A binder for this site on ClpS, the Clp protease adapter protein of Helicobacter pylori, has a mixed chemical problem to solve. It must cover exposed hydrophobic side chains on the target's strands while satisfying acidic residues on one flank and basic ones on the other.

Target sequence: MKMYNIPTPTMAQVIMVDDPITTTEFVISALRDFFDKSLEEAKALTSSIHRDGEGVCGVYPYDIARHRAAWVRDKAKALEFPLKLLVEEIK

Starting antibody Fv: VH: QVQLVQSGAEVKKPGASVKVSCKAFGYTFTDNYIHWVRQAPGQGLEWVGWINANKGNARYAQKFQGRVTMTRDTSISTAYMELSRLRSDDTAVYYCARGSRNSPDQLISWGQGTMVTVSS VL: DIQMTQSPSSVSASVGDRVTIACQASQYIGDDVNWYQQRPGKAPQLLIYKASSLHSGVPSRFSGSGSGTDFTLTINSLQPEDFATYYCQQFYVFPATFGGGTKLEIK

Predicted complex (target, then binder):
């Protein structure tokens, strides 16, 4: 069996950076809708992002991480929020 | 009014470490990320990493991971970058830069630069 | 890492000319491009953010455009102080990366 020859996707983390404009409600809904968080996980992560200045929203294959981040950026832009999401490869 | 003042030029031998300071004036130091960017002689700009001046957490470009440490002292509004195990291709001007408060990727204020020369 | 490819690497122009500098990202980055000017011997200065917005105090002869992967910086009616090196920069994806620079020289 050649299962070990199947390429492993490059994994990446999505990092959300705190800012003074983007609302708590938006962050919670984005974490639920685009990063598969339960309500309680989303609330806890939102508080952690505010407390620490940033937080990891999830870990995905690189292209999926980019698409998840891009959807949130688009929604934030439509509401004129300057929300910063960074996609960082995990080495 | 806003000013970032960096420490003076350094000459180091390969294998040594260097610590560059960046003192902030004219704004609330803890409101912004501080970036470090270097420029080798005659070359372009290369991002080294950034630090949240309030929280102290830092992230580095992978090329520097394991050799760079970014810190700050909020009591004197100063950021630091230390680069270890220096080699000749680390010769560059090292800049600190203030990220915008709302969009920290925008480098809105820059220090004057610190020349670090690594030679035997 | 996202590569930012600038073209041309250098350009010669005269005072009063219109110059366009291109920047291409290796991957989609929306409008998340900043432009910097670096005069000889000086630190860079922010000119344009979010592809097309002028930073405070930047003359209106500078403009930026583009989205996705292709971006341009345009300087209308060049002035003597505009002869410098120009860099594009992204931070859509970690780490931040700069273009290789475009040196604008007096003809």
């Amino acid at each position: 069996m050649k299962m070990y020859n199947i390429p492993t996707p490059t994994m990446a983390q999505v990092i959300m950076v705190d800012d003074p404009i983007t609302t708590t409600e938006f962050v919670i809904s984005a974490l639920r809708d685009f990063f598969d968080k339960s309500l309680e996980e989303a609330k806890a992560l939102t508080s952690s992002i505010h407390r620490d200045g940033e937080g990891v929203c999830g870990v995905y294959p690189y292209d999926i991480a980019r698409h998840r981040a891009a959807w949130v950026r688009d929604k934030a832009k439509a509401l004129e929020f300057p929300l910063k999401l960074l996609v960082e490869e995990i080495k | 009014q806003v000013q970032l003042v960096q420490s003076g030029a350094e000459v180091k031998k390969p294998g040594a470490s260097v610590k560059v300071s960046c003192k902030a004036f004219g704004y609330t130091f803890t409101d912004n990320y501080i970036h470090w960017v270097r420029q080798a002689p005659g070359q372009g700009l290369e991002w080294v990493g950034w630090i949240n001046a309030n929280k102290g957490n830092a992230r580095y470009a992978q090329k520097f991971q394991g050799r760079v440490t970014m810190t700050r002292d909020t009591s004197i509004s100063t950021a630091y970058m230390e680069l270890s195990r220096l080699r000749s291709d680390d010769t560059a001007v090292y800049y600190c830069a203030r990220g915008s408060r709302n969009s920290p990727d925008q480098l809105i204020s820059w220090g004057q630069g610190t020349m670090v020369t690594v030679s035997s | 890492d996202i590569q930012m490819t600038q073209s041309p690497s250098s350009v010669s122009a005269s005072v009063g000319d219109r110059v366009t500098i291109a920047c291409q990202a290796s991957q989609y980055i929306g409008d998340d491009v900043n432009w910097y000017q670096q005069r000889p011997g000086k630190a860079p200065q922010l000119l344009i953010y979010k592809a097309s917005s002028l930073h405070s105090g930047v003359p209106s002869r500078f403009s930026g455009s583009g989205s996705g992967t292709d971006f341009t910086l345009t300087i209308n009616s060049l002035q003597p102080e505009d002869f410098a090196t120009y860099y594009c920069q992204q931070f859509y994806v970690f780490p931040a990366t700069f273009g290789g620079g475009t040196k604008l020289e007096i003809k």

All structures and effects on binding here are computed predictions, not measurements. Numbering runs sequentially along each chain, without an antibody scheme. Each trial alters the best design so far, called the reference.

## Trial 1: Across the light chain

The swaps are light-chain G30->D, A51->S and F91->G. Only F91 has steady contacts, lying against target L86 and hydrogen-bonding through its backbone to target K84. The thing to know about this trio is that it weakens the predicted interaction.

Glycine keeps the backbone bond but uncovers the leucine. The aspartate pairs with target K77 but sits near the like charge of target D74. Either drawback could contribute.

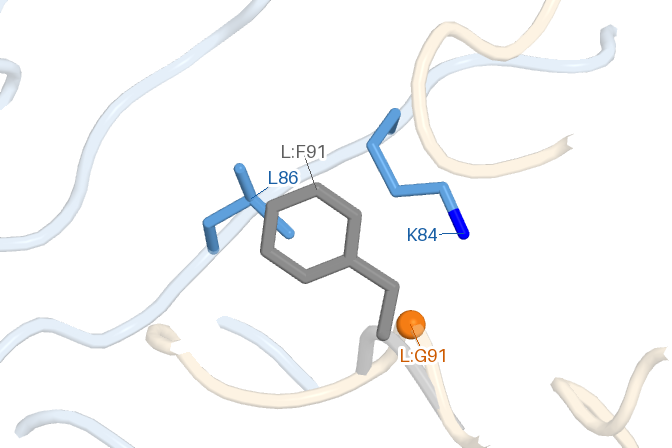
Light-chain F91->G, with the old side chain gray, the new orange, and target K84 and L86 blue. Here and below, any dashes link polar atoms that lie close in one sampled model; the discussion ignores those that don't recur across predictions.

## Trial 2: Polar swaps in CDR-H3

Heavy-chain N102->T, D105->S and Q106->D replace, respectively, a contact with target P20, a salt bridge to target K84 and a residue without a steady partner. Predicted binding rises slightly, and this becomes the reference.

Threonine still meets the proline, and serine holds the lysine by a hydrogen bond. These contacts do not explain the small gain.

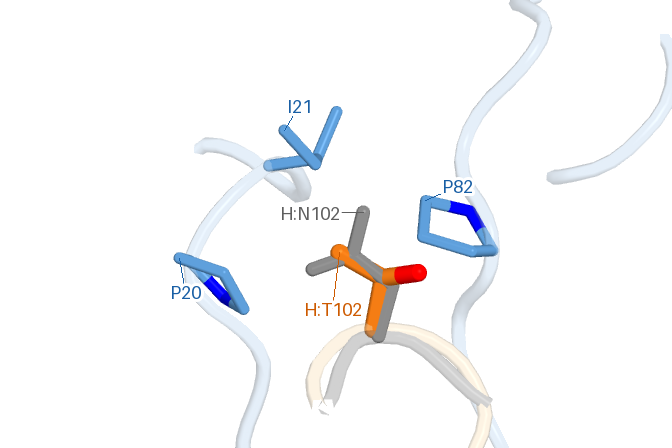
Heavy-chain N102->T beside target P20, I21 and P82.

## Trial 3: A ring and an amide

Heavy-chain T102->F alters the contact with target P20, while light-chain I29->Q replaces a residue grazing target R66. Against the reference, the pair likely loses on predicted binding.

The ring reaches target I21 as well, but heavy-chain R101 leaves target P20 and heavy-chain Y33 leaves target V17. The added bulk may displace useful packing.

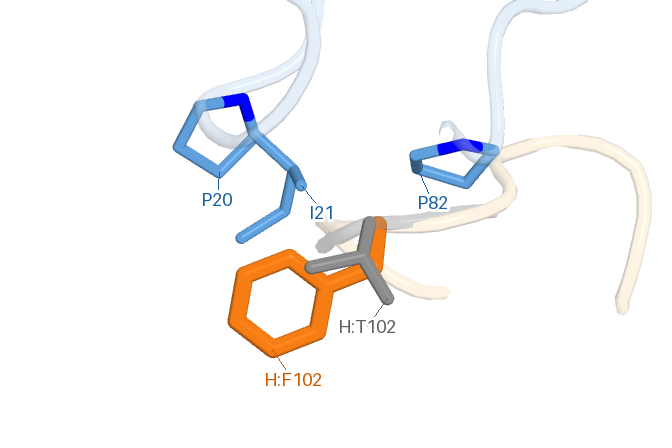
Heavy-chain T102->F beside target P20, I21 and P82.

## Trial 4: Two tryptophans and an aspartate

Heavy-chain K55->W and S105->D join light-chain D31->W. The lysine contacts target R51 and D52, the serine bonds to target K84, and the old aspartate pairs with target K77. The binder's modelled grip is greatly loosened.

Heavy-chain D105 gains salt bridges and both tryptophans find contacts, but the pose shifts. The bridge to target K77 disappears and heavy-chain Y33 loses target V17 and E54, probably outweighing those gains.

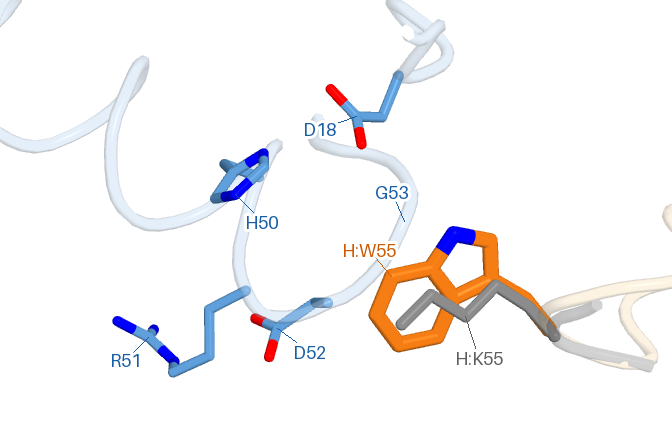
Heavy-chain K55->W near target R51, D52 and G53, with the old binder laid onto the new pose.

## Trial 5: Leucine and tyrosine

Heavy-chain T102->L changes a neighbor of target P20, and light-chain F91->Y adds a hydroxyl to the ring on target L86. By the model's reckoning, this variant is a far weaker binder than the reference.

No reliable pose emerges. A hydroxyl may be costly to bury here, but that is conjecture.

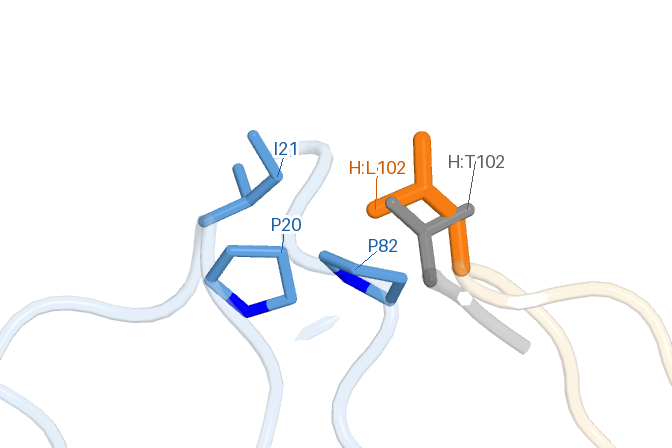
Heavy-chain T102->L with target P20, I21 and P82.

## Trial 6: Proline and glycine

Heavy-chain R101->P and light-chain F91->G replace side chains resting on target P20 and L86, respectively. The pair is predicted to be a major setback.

The binder cannot be placed with confidence, perhaps because two packing contacts go while both loops change flexibility.

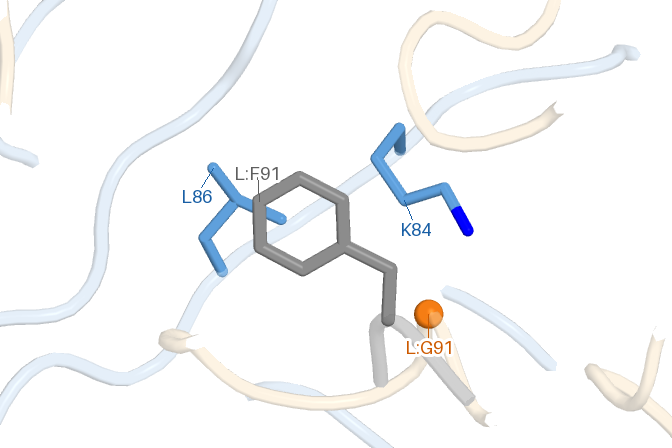
Light-chain F91->G with target K84 and L86.

## Trial 7: Around target K84

Heavy-chain S105->G and light-chain F91->M alter two hydrogen-bond partners of target K84, the second also covering target L86. The thing to know about these swaps is that they sharply weaken the computed interaction.

Glycine makes no steady contact. Methionine keeps the backbone bond but leans on the lysine instead of the leucine, suggesting that a flexible chain substitutes poorly for the ring.

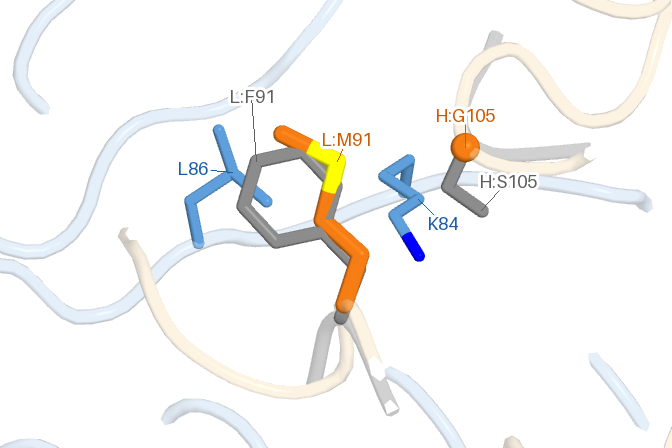
Light-chain F91->M and heavy-chain S105->G beside target K84 and L86.

## Trial 8: Two hydroxyls

Heavy-chain Y33->F and S105->G remove the hydroxyls that bond to target E54 and K84. The tyrosine also touches target V17. Predicted binding drops steeply.

Phenylalanine stays on the valine, but both bonds vanish, as do those from light-chain Y92 to target R73. The polar links appear important, though their shares cannot be separated.

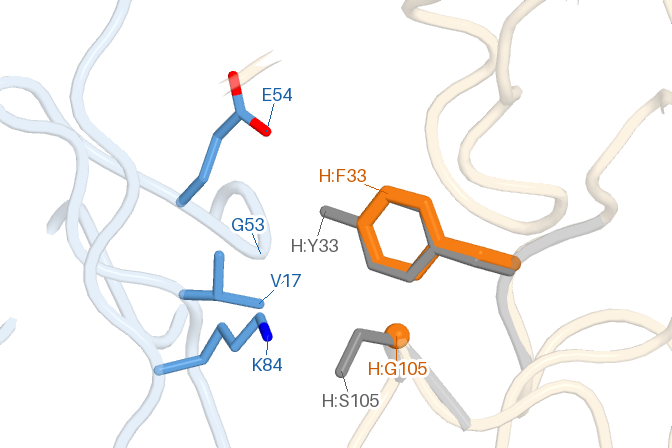
Heavy-chain Y33->F and S105->G with target V17, G53, E54 and K84.

## Trial 9: Rings and an acid in CDR-H3

Heavy-chain R101->Y and T102->E change two contacts with target P20, while heavy-chain S105->W replaces a partner of target K84. Against the reference, the set likely loses on modelled binding.

Tyrosine covers target P20 and I21, tryptophan contacts target P82 and K84, and glutamate only brushes target P82. The pose moves, possibly to fit the rings, and heavy-chain Y33 loses its bond to target E54.

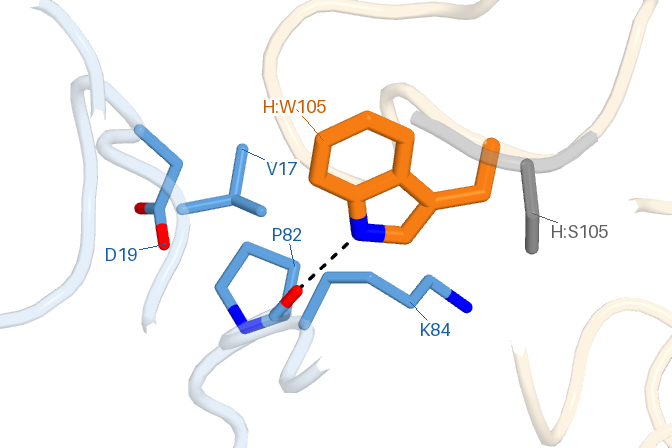
Heavy-chain S105->W near target V17, D19, P82 and K84, with the old binder laid onto the new pose.

## Trial 10: Both CDR3 loops

Heavy-chain T102->L and S105->D accompany light-chain F91->M, at positions touching target P20, K84 and L86, respectively. The binder's predicted grip is loosened.

Aspartate restores the salt bridge to target K84, but leucine moves to target P82 and methionine only skims target K84 and L86. The charge pair apparently cannot repay the lost packing.

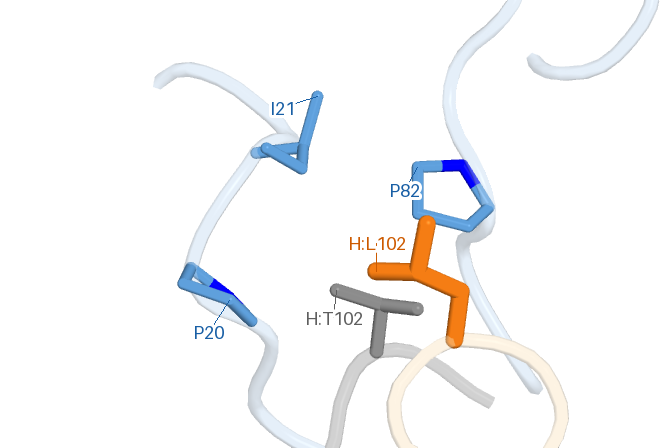
Heavy-chain T102->L beside target P20, I21 and P82.

## Trial 11: Opposite flanks

Heavy-chain N57->Y replaces a hydrogen-bond partner of target E54, and light-chain I29->D a residue just reaching target R66. By the model's reckoning, this variant binds far more weakly than the reference.

Tyrosine settles against target D52 instead, and aspartate gains no salt bridge. Light-chain Y92 also releases target R73, so both flanks probably suffer.

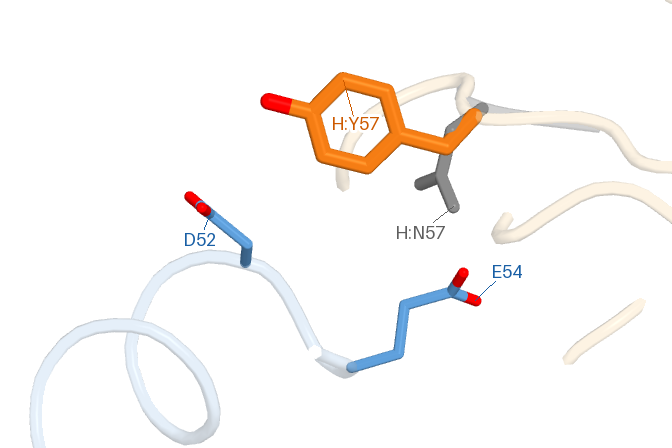
Heavy-chain N57->Y beside target D52 and E54.

## Trial 12: CDR-H2 and CDR-L3

Heavy-chain A53->P changes a residue without steady target contact. Light-chain F94->L replaces a ring against target E88, at a position bonded backbone to backbone with target V87. The pair is a predicted improvement and joins the reference.

Leucine keeps both contacts and adds target L86, while proline stays clear of the target. Better hydrophobic fit, a stiffer loop or both could be responsible.

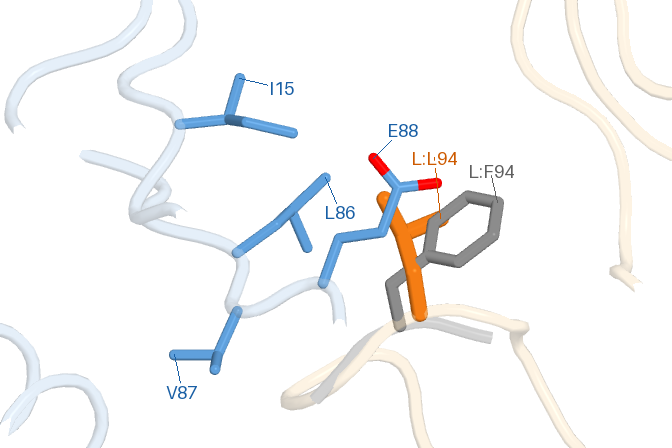
Light-chain F94->L beside target I15, L86, V87 and E88.

## Trial 13: Two methyl groups

Heavy-chain G99->A and light-chain S52->T enlarge residues with no steady target partner. The thing to know about this pair is that it leaves the predicted interaction about the same, so neither swap is kept.

Neither new residue engages the target. Heavy-chain P104 takes over target V17 from heavy-chain Y33, among exchanges that may cancel out.

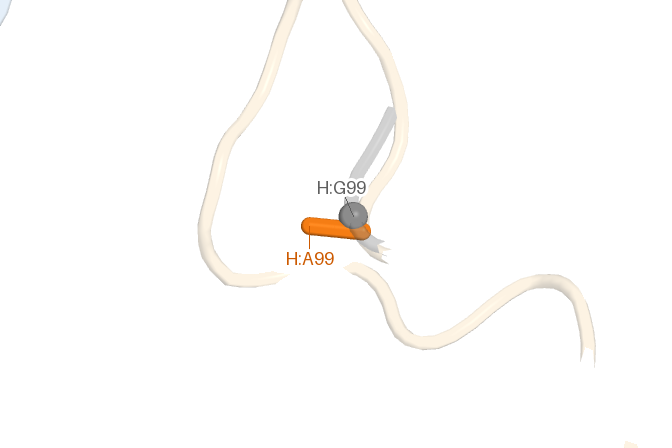
Heavy-chain G99->A, with no target residue close enough to draw.

## Trial 14: The base of CDR-H3

Heavy-chain G99->A returns with heavy-chain S100->P, again at positions lacking steady target contact. Predicted binding rises, and both swaps enter the reference.

The contact changes are indirect: heavy-chain R101 gains a salt bridge to target D18, and target E54 bonds to heavy-chain N57 in place of heavy-chain Y33. Proline may preshape the loop. The previous tie suggests alanine is insufficient, but proline is not tested alone.

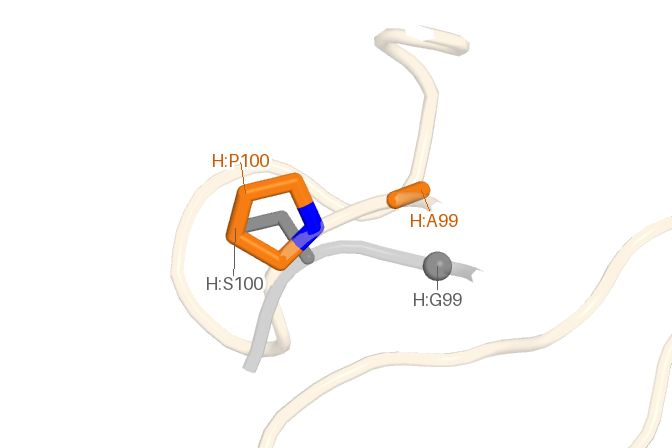
Heavy-chain G99->A and S100->P, with no target residue close enough to draw.

## Trial 15: Heavy-chain tryptophans

Heavy-chain K55->W replaces a residue lying along target R51 and D52, and heavy-chain P104->W one against target K84. Against the reference, the pair likely loses heavily on computed binding.

There is no trustworthy pose to inspect. Crowding by the large rings is a plausible cause.

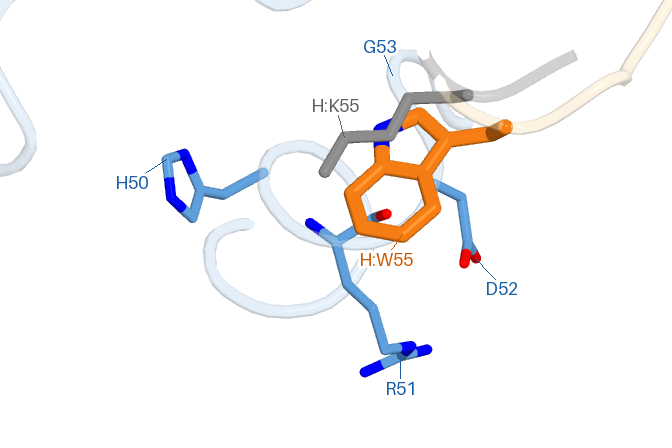
Heavy-chain K55->W with target H50, R51, D52 and G53.

## Trial 16: Three packing positions

Heavy-chain T102->L comes with light-chain F91->H and L94->F. The old residues touch target P20 and P82, K84 and L86, and L86 through E88, respectively. The combination is predicted to be a setback.

The new leucine adds target I21, and the restored phenylalanine keeps its position's contacts. Histidine gains a hydrogen bond to target K84 but leaves target L86, the likeliest cost.

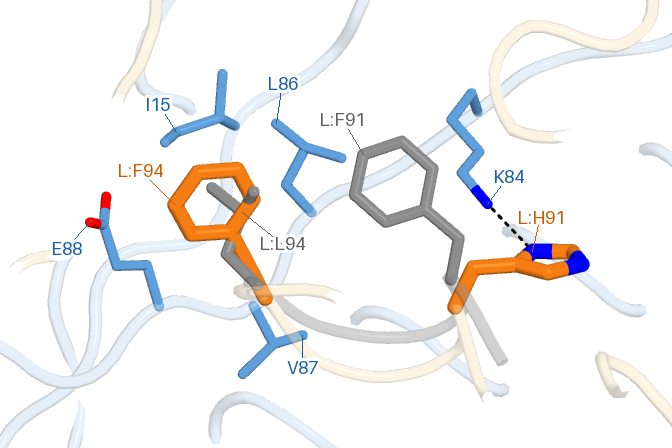
Light-chain L94->F and F91->H with target I15, K84, L86, V87 and E88.

## The resulting design

The best design comes from trial 14 and carries heavy-chain A53->P, G99->A, S100->P, N102->T, D105->S and Q106->D, plus light-chain F94->L. It is predicted to bind far better than the start, with a confidently modelled interface.

Final sequence: VH: QVQLVQSGAEVKKPGASVKVSCKAFGYTFTDNYIHWVRQAPGQGLEWVGWINPNKGNARYAQKFQGRVTMTRDTSISTAYMELSRLRSDDTAVYYCARAPRTSPSDLISWGQGTMVTVSS VL: DIQMTQSPSSVSASVGDRVTIACQASQYIGDDVNWYQQRPGKAPQLLIYKASSLHSGVPSRFSGSGSGTDFTLTINSLQPEDFATYYCQQFYVLPATFGGGTKLEIK

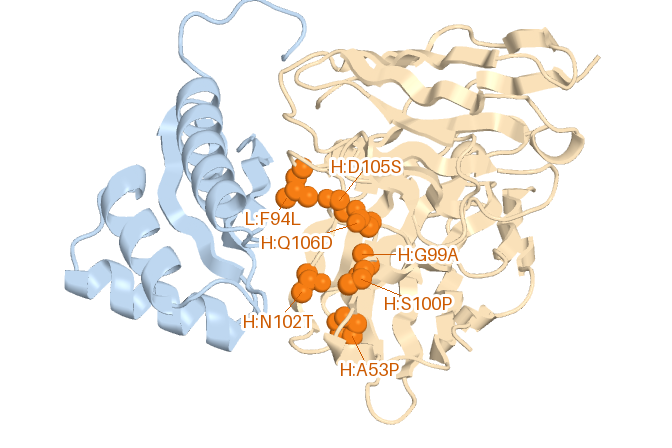
The final complex, with the target pale blue, the binder pale orange and the changed side chains as orange spheres.

The predictions favor a hydrophobic center, with heavy-chain Y33 and W50 and light-chain F91 and L94 covering target V17 and L86, secured by backbone bonds to target K84 and V87. On the acidic flank, they favor hydrogen-bond donors and positive charges: heavy-chain N57, R59 and R101 meet target E54, E88 and D18. On the basic flank, they favor acids and polar groups: light-chain Q27, D31, D32 and Y92 meet target R66, K77, K84 and R73.

Compact polar residues appear to suit heavy-chain 102 and 105, and prolines heavy-chain 53 and 100, behind the contacts. Although every swap is judged in company, the predictions consistently argue against replacing light-chain F91, putting glycine at heavy-chain 105, or trading polar contacts for bulky rings.